# Side-chain changes in a minibinder against Echinococcus elongation factor 1

A glutamate stood at one end of a helical site on eukaryotic translation elongation factor 1 from Echinococcus, where both the backbone and a side chain of a 73-residue minibinder were modelled hydrogen bonding to it. All structures and outcomes below came from computational prediction, and real binding might differ.

Target sequence, possibly a single domain: MVSADLETLNILSLENPSLRATNDYEKALTYQYLEWKQKFVGFSGNKANQKSQLTALSEDLMSRVFLTGNSLKGIDIVIARCIEDHLFGMSFDEKEKLCGALRWYTLVQKLYPSLMFVPFQRTKIY

Starting design: SSYSEEEIKEIAKELIEIFKKFKNIKEFREYLKKNKAKFAKYRLTFAQLLLIFVAFKYEGSEEAKELIKSYLS

Predicted complex (target, then binder):
Amino acid sequence: MVSADLETLNILSLENPSLRATNDYEKALTYQYLEWKQKFVGFSGNKANQKSQLTALSEDLMSRVFLTGNSLKGIDIVIARCIEDHLFGMSFDEKEKLCGALRWYTLVQKLYPSLMFVPFQRTKIY
Amino acid sequence: SSYSEEEIKEIAKELIEIFKKFKNIKEFREYLKKNKAKFAKYRLTFAQLLLIFVAFKYEGSEEAKELIKSYLS
Repeated sequence: MVSADLETLNILSLENPSLRATNDYEKALTYQYLEWKQKFVGFSGNKANQKSQLTALSEDLMSRVFLTGNSLKGIDIVIARCIEDHLFGMSFDEKEKLCGALRWYTLVQKLYPSLMFVPFQRTKIY
Repeated sequence: SSYSEEEIKEIAKELIEIFKKFKNIKEFREYLKKNKAKFAKYRLTFAQLLLIFVAFKYEGSEEAKELIKSYLS
């Protein structure tokens, strides 16, 4: 079990109760994305596998505003923090393939500004 | 819905045997999406079934059974 992440979620919820998962579906999806994080981190040093996990995350986020639905929850912050350096380091072309994740990250970062700003603009070169 | 205690025990036994076939929550969630009719007989919602699976995987069979009893009582 990812007990350190559960403690982080609890701290976030105490600081801001609106971040607490409130129903069975939100709680179940929270655990699903903790499993995703464990797998993603376990692929450290394997760029192809980590990109595959980010693609799956991005596909999930094409149909939901946040990871558990329409409200920002602690799990959004935990996952965003986990991947912020990876997203920052990507080229525009790589980010374009992850548009669901980039749209979501930008929204989470705006609502939780301690997260790193990740640019997503096409840079034109003459 | 009113299940007897014996019916709840049988439902729990059946669900736990199904849960053992899945390695993670995403795999079970996808199976549940594709097989909603198979689970209709238990009178548990999609969200309830997911959370029971989470309890089974991360707390154990007894926690899952207690959660099933809680939903069906």

That glutamate was the target's E35. From it, the site ran back past Q32, Y31, L29, A28 and K27 to Y25 and D24, with R64 on a nearby loop. The binder covered this surface mainly with helices 2 and 3. Each mutant was made from the working design, the best so far, and compared with it.

## A47Y and Y71E

The binder's A47, in helix 3, lay against target D24 and Y25, while Y71, in helix 4, touched and hydrogen bonded to D24. With tyrosine at 47 and glutamate at 71, the mutant was a much poorer predicted binder. No reliable complex emerged. Crowding at 47 or repulsion between the glutamate and D24 could each have contributed.

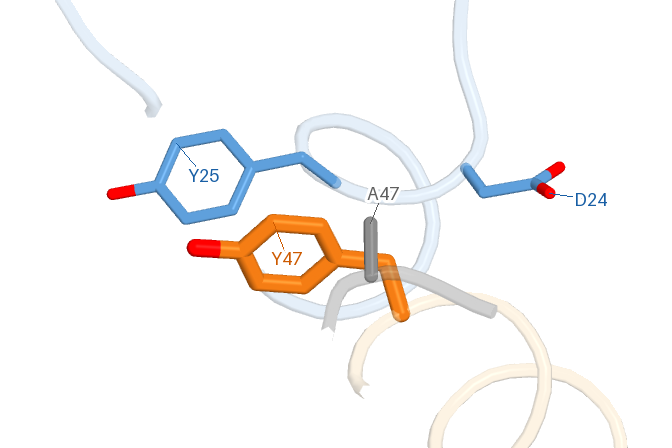
A47Y beside target D24 and Y25, with the old side chain in gray, the new one in orange and target residues in blue. Here and below, any dashes link polar atoms that lie close in one sampled model; only those that persist from model to model count as bonds in the text.

## K26A and L50A

In helix 2, the binder's K26 rested on target Q32; in helix 3, L50 covered target Y25 and A28. Trimming both to alanine gave a poorer predicted binder. A26 only grazed target E35, and A50 only grazed A28. The binder's R29 traded its usual partners for a hydrogen bond to Q32, and L51 reached target Y31. Lost packing probably unsettled the interface, though the two changes could not be separated.

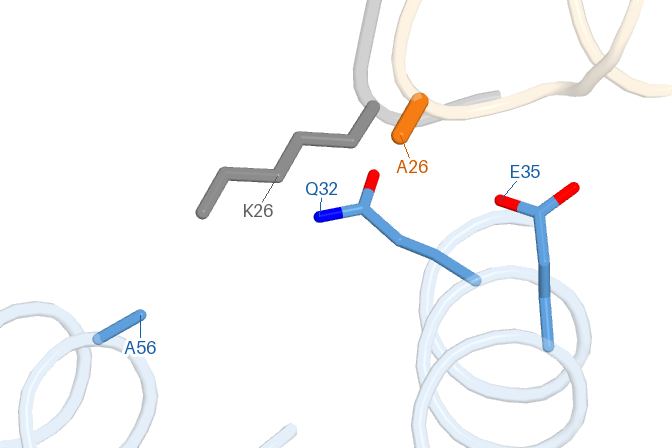
K26A with target Q32, E35 and A56.

## A47F

Phenylalanine alone replaced the binder's A47, next to target D24 and Y25. The result was a far poorer predicted binder, without a dependable docking arrangement. A ring here was thus sufficient to disrupt the model, presumably because the helix sat too close to the target to admit it.

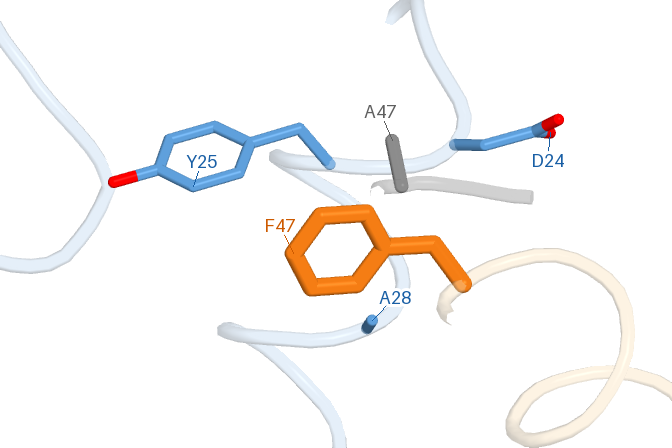
A47F with target D24, Y25 and A28.

## L51F

The binder's L51, in helix 3, leaned on target D24 and K27. Phenylalanine made the design a better predicted binder, and the change was kept. The partners stayed the same, but a broad ring may have covered their side-chain carbons more fully than leucine had.

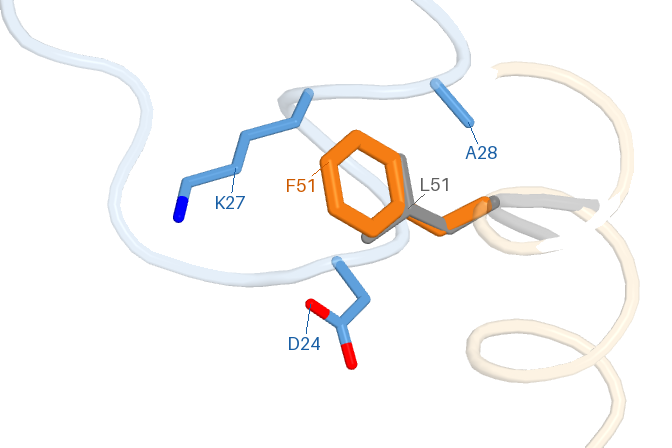
L51F with target D24, K27 and A28.

## A47R and F51L

Arginine replaced the binder's A47, now touching target Y25, while F51, against D24 and K27, reverted to leucine. This mutant was a much poorer predicted binder and could not be placed with confidence. It gave up the helpful ring, and any attraction between arginine and D24 was probably outweighed by the added bulk.

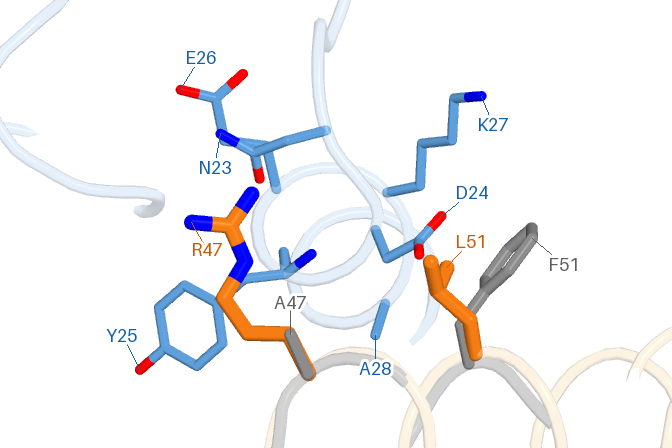
A47R and F51L laid onto the earlier design's pose, near target D24, Y25 and K27.

## I25Y

The binder's I25, in helix 2, nestled against target Y31, Q32 and E35, and its backbone hydrogen bonded to E35. Substituting tyrosine produced a far poorer predicted binder with no trustworthy pose. The long, rigid side chain may have held the backbone away from the glutamate.

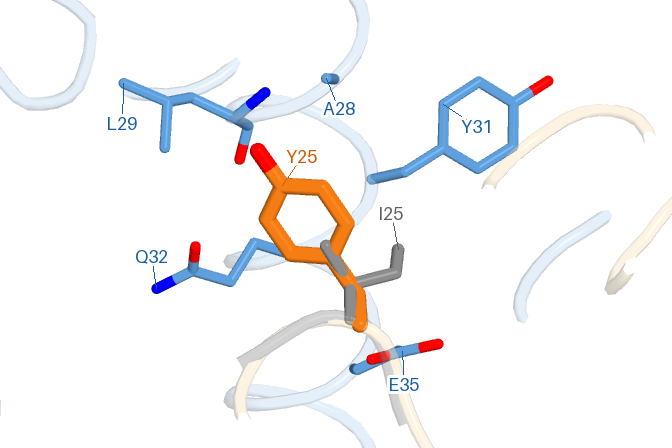
I25Y laid onto the earlier design's pose, near target Y31, Q32 and E35.

## A47I

Isoleucine took the place of the binder's A47, which contacted target Y25. It made a much poorer predicted binder, and the model settled on no convincing complex. Since a branched aliphatic group failed as the rings had, size seemed the likely obstacle.

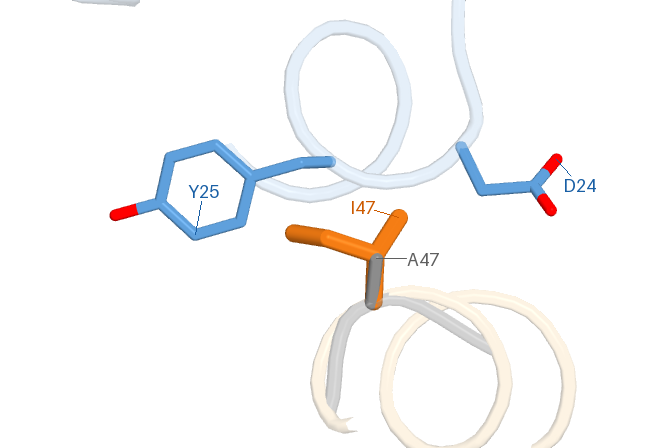
A47I laid onto the earlier design's pose, near target D24 and Y25.

## Y58I

The binder's Y58, in helix 3, lay against target Y31 and E35 and hydrogen bonded to the latter. With isoleucine there, the mutant was a far poorer predicted binder whose placement was uncertain. Isoleucine offered neither an aromatic face nor a hydroxyl, and both may have mattered.

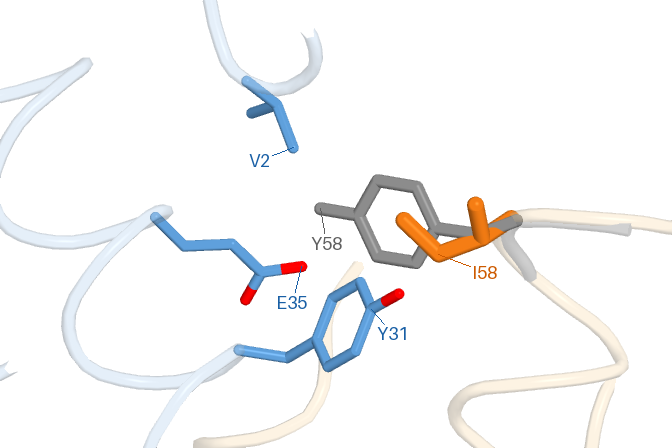
Y58I laid onto the earlier design's pose, near target V2, Y31 and E35.

## R29G

In helix 2, the binder's R29 hydrogen bonded to target Y25 and touched L29, while sitting near the similarly charged R64. Glycine yielded a poorer predicted binder. It made no lasting contact, and the binder's L50 lost touch with target Y25. Arginine's contacts apparently outweighed any repulsion, although glycine may also have loosened the helix.

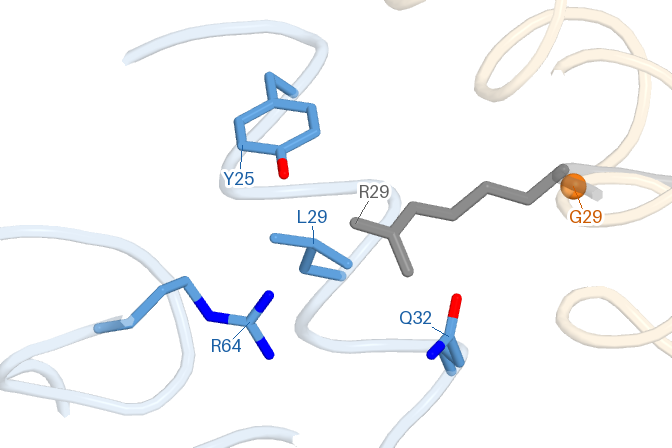
R29G with target Y25, L29, Q32 and R64.

## Y71N

The binder's Y71, touching and hydrogen bonding to target D24, was shortened to asparagine. The mutant was a better predicted binder and became the working design. N71 had no persistent partner, but the binder's F51 now reached target A28 as well. Removing the tyrosine perhaps let helix 3 settle more closely; its hydrogen bond was evidently dispensable.

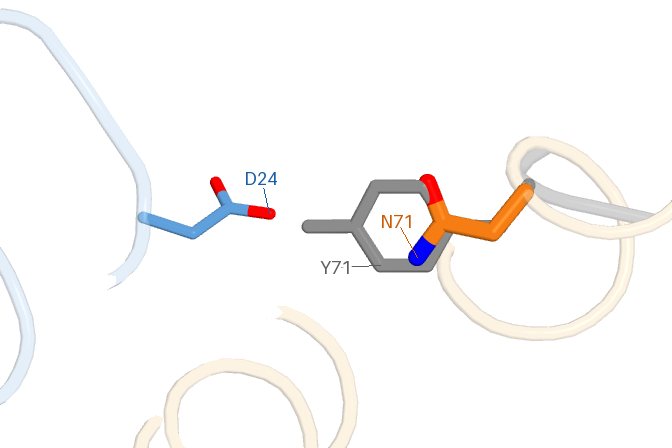
Y71N with target D24.

## S2N and V54A

The binder's S2, in a loop with no regular target contact, became asparagine, and V54, set against target A28 and Y31 from helix 3, became alanine. Together they gave a much poorer predicted binder with no reliable pose. Its place in the interface made valine the likelier loss.

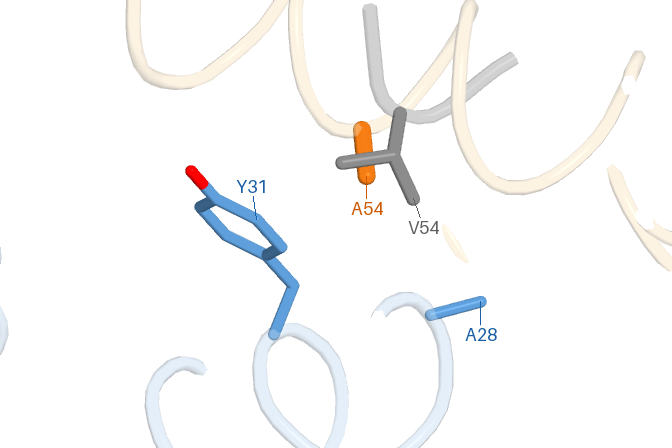
V54A with target A28 and Y31.

## I25L and Y58K

Leucine replaced the binder's I25, which touched target Y31, Q32 and E35, and lysine replaced Y58, which touched Y31 and E35. Both old residues hydrogen bonded to E35, I25 through its backbone. A far poorer predicted binder resulted, lacking a credible complex. Lysine could in principle pair with E35, but the lost ring or leucine's different branching may have cost more.

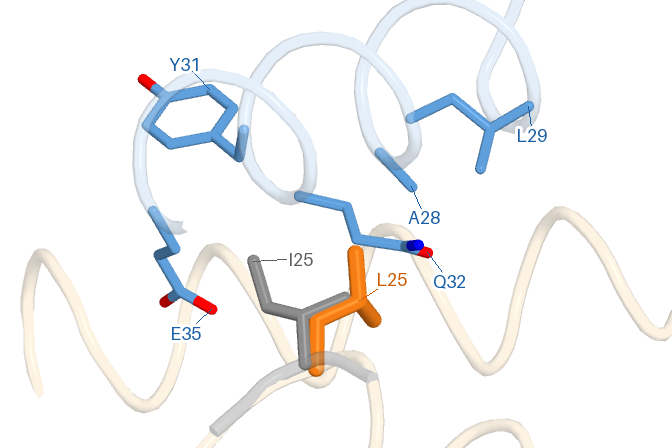
I25L laid onto the earlier design's pose, near target Y31, Q32 and E35.

## V54A

The binder's V54, against target A28 and Y31, was changed to alanine by itself. This too was a much poorer predicted binder that could not be docked confidently, so S2N was not needed to explain the earlier result. Alanine facing the target's small A28 probably left a gap in the nonpolar center.

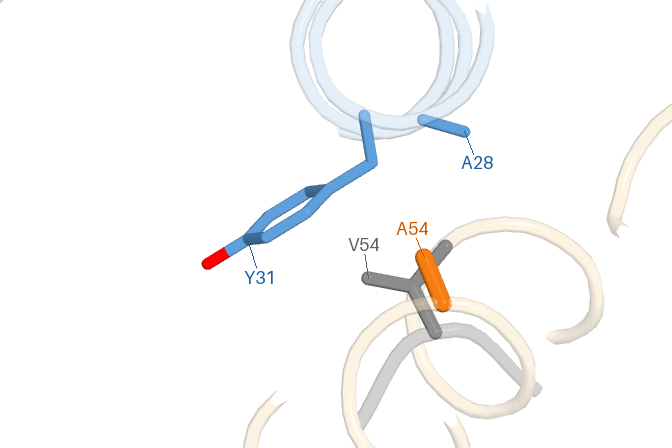
V54A with target A28 and Y31.

## K57L

In the working design, the binder's K57, in helix 3, formed a salt bridge with target E35. Exchanging it for leucine left a far poorer predicted binder. L57 merely brushed E35, suggesting that a hydrocarbon side chain was no substitute for a positive charge beside this carboxylate.

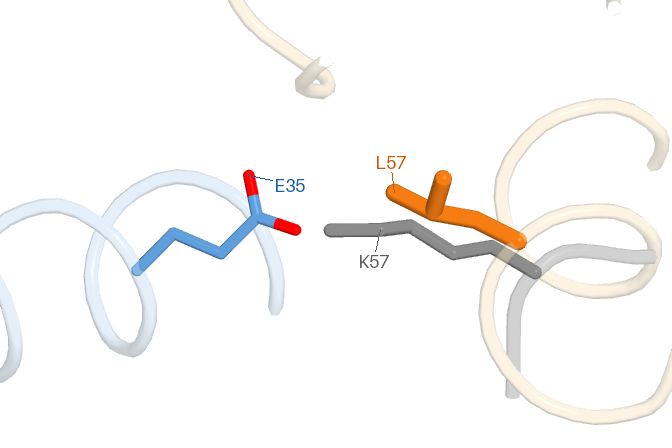
K57L with target E35.

## I25V and F51Y

The binder's I25, against target Y31, Q32 and E35, became valine, and F51, against D24, K27 and A28, became tyrosine. The pair made a better predicted binder, and both changes were carried forward. V25 kept Q32, E35 and the backbone hydrogen bond but lost Y31; Y51 kept D24 and K27 but lost A28. These contacts did not explain the gain. Valine preserved isoleucine's branching near the backbone and tyrosine's hydroxyl might suit charged neighbors, but neither could be credited alone.

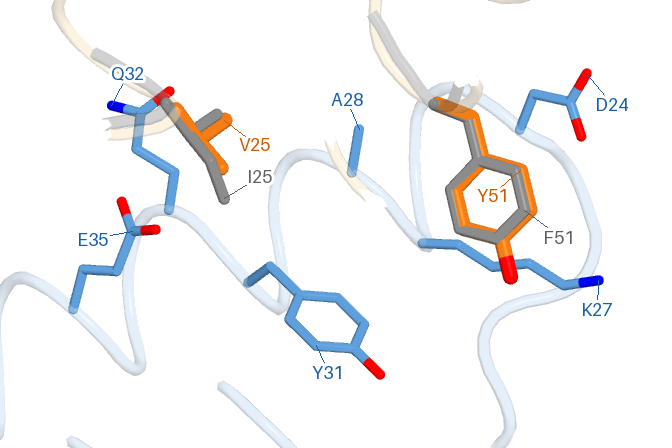
I25V and F51Y with target D24, K27, A28, Y31, Q32 and E35.

## N24T and A47G

The binder's N24, a loop residue skimming target E35, became threonine, while A47, against target Y25, became glycine. This mutant was a better predicted binder and was adopted as the working design. T24 still only skimmed E35, and G47 lightly touched target D24 and Y25. Elsewhere, the binder's Y51 regained A28, and K57 re-formed its salt bridge with E35. A closer approach permitted by glycine would fit the failures of larger residues at 47, though threonine may have contributed.

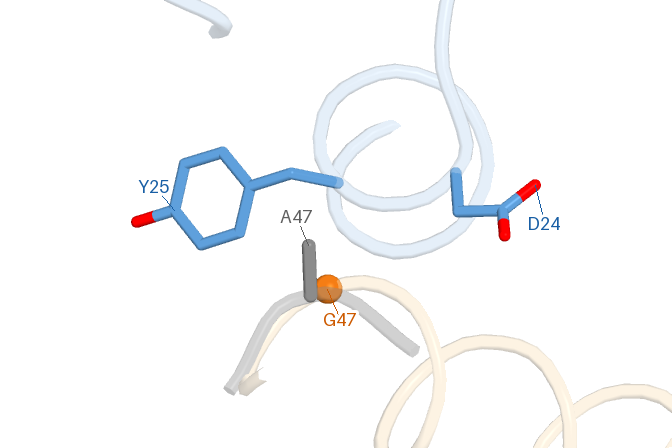
A47G with target D24 and Y25.

## V25L and K26R

The binder's V25, now touching target Y31, Q32 and E35, became leucine, and K26, against Q32, became arginine. The outcome was a much poorer predicted binder. L25 retained the backbone hydrogen bond, but its packing shifted from E35 to A28, which the binder's Y51 no longer reached. R26 kept Q32 and added a salt bridge to target D60. Leucine may have intruded on the packing around A28; whichever change was responsible, the new charge pair did not compensate.

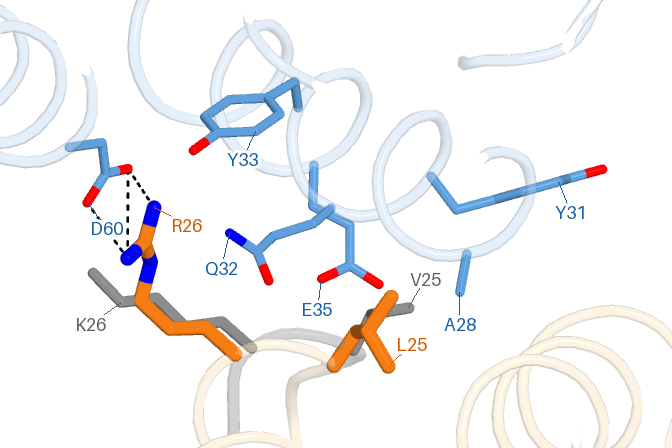
V25L and K26R with target A28, Y31, Q32, E35 and D60.

## V54L and Y58Q

Leucine replaced the binder's V54, against target A28 and Y31, and glutamine replaced Y58, which touched Y31 and hydrogen bonded to E35. The mutant was a far poorer predicted binder, with no dependable pose. Leucine may have overfilled the space, or glutamine, although able to hydrogen bond, may have been unable to replace the ring.

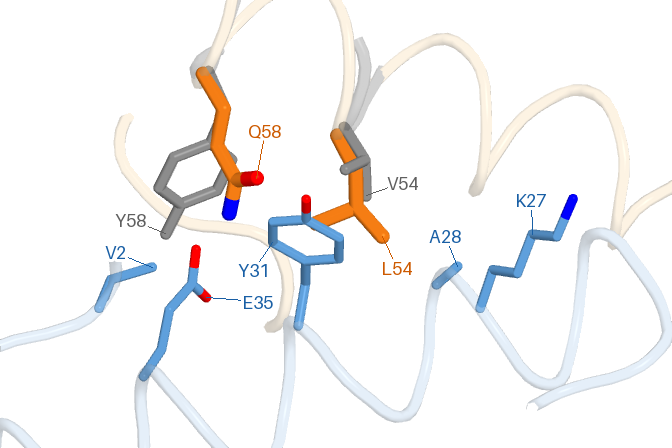
V54L and Y58Q laid onto the earlier design's pose, near target A28, Y31 and E35.

## The resulting design

The best design carried N24T, I25V, A47G, L51Y and Y71N. It was a far better predicted binder than the starting design, and its interface was modelled with confidence.

Final sequence: SSYSEEEIKEIAKELIEIFKKFKTVKEFREYLKKNKAKFAKYRLTFGQLLYIFVAFKYEGSEEAKELIKSNLS

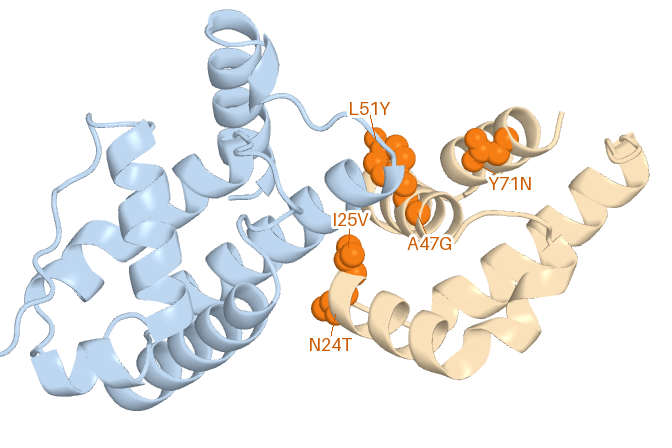
The final complex, with the target in pale blue, the binder in pale orange and side chains that differed from the start as orange spheres.

## What the predictions favored

Around target Y31 and E35, the predictions favored a compact, beta-branched residue at binder position 25 with its backbone bonded to E35, a positive lysine at 57, and tyrosine at 58 to supply both ring and hydroxyl. Valine at 54 suited the nonpolar center over target A28 and Y31.

Toward target D24, Y25 and K27, they favored an aromatic ring at binder position 51, glycine or alanine at 47, and asparagine over tyrosine at 71. The binder's R29 was worth keeping for target Y25 and L29. K26 and L50 also supported the interface, though they were only shortened together, and F46 lay against target Y25 but was never varied.

The predictions argued most consistently against bulk at binder position 47. They also disfavored tyrosine at 25, alanine at 54 and replacing the charge at 57 or the tyrosine at 58. Leucine at 25 or 54 appeared only in poorer double mutants and remained suspect.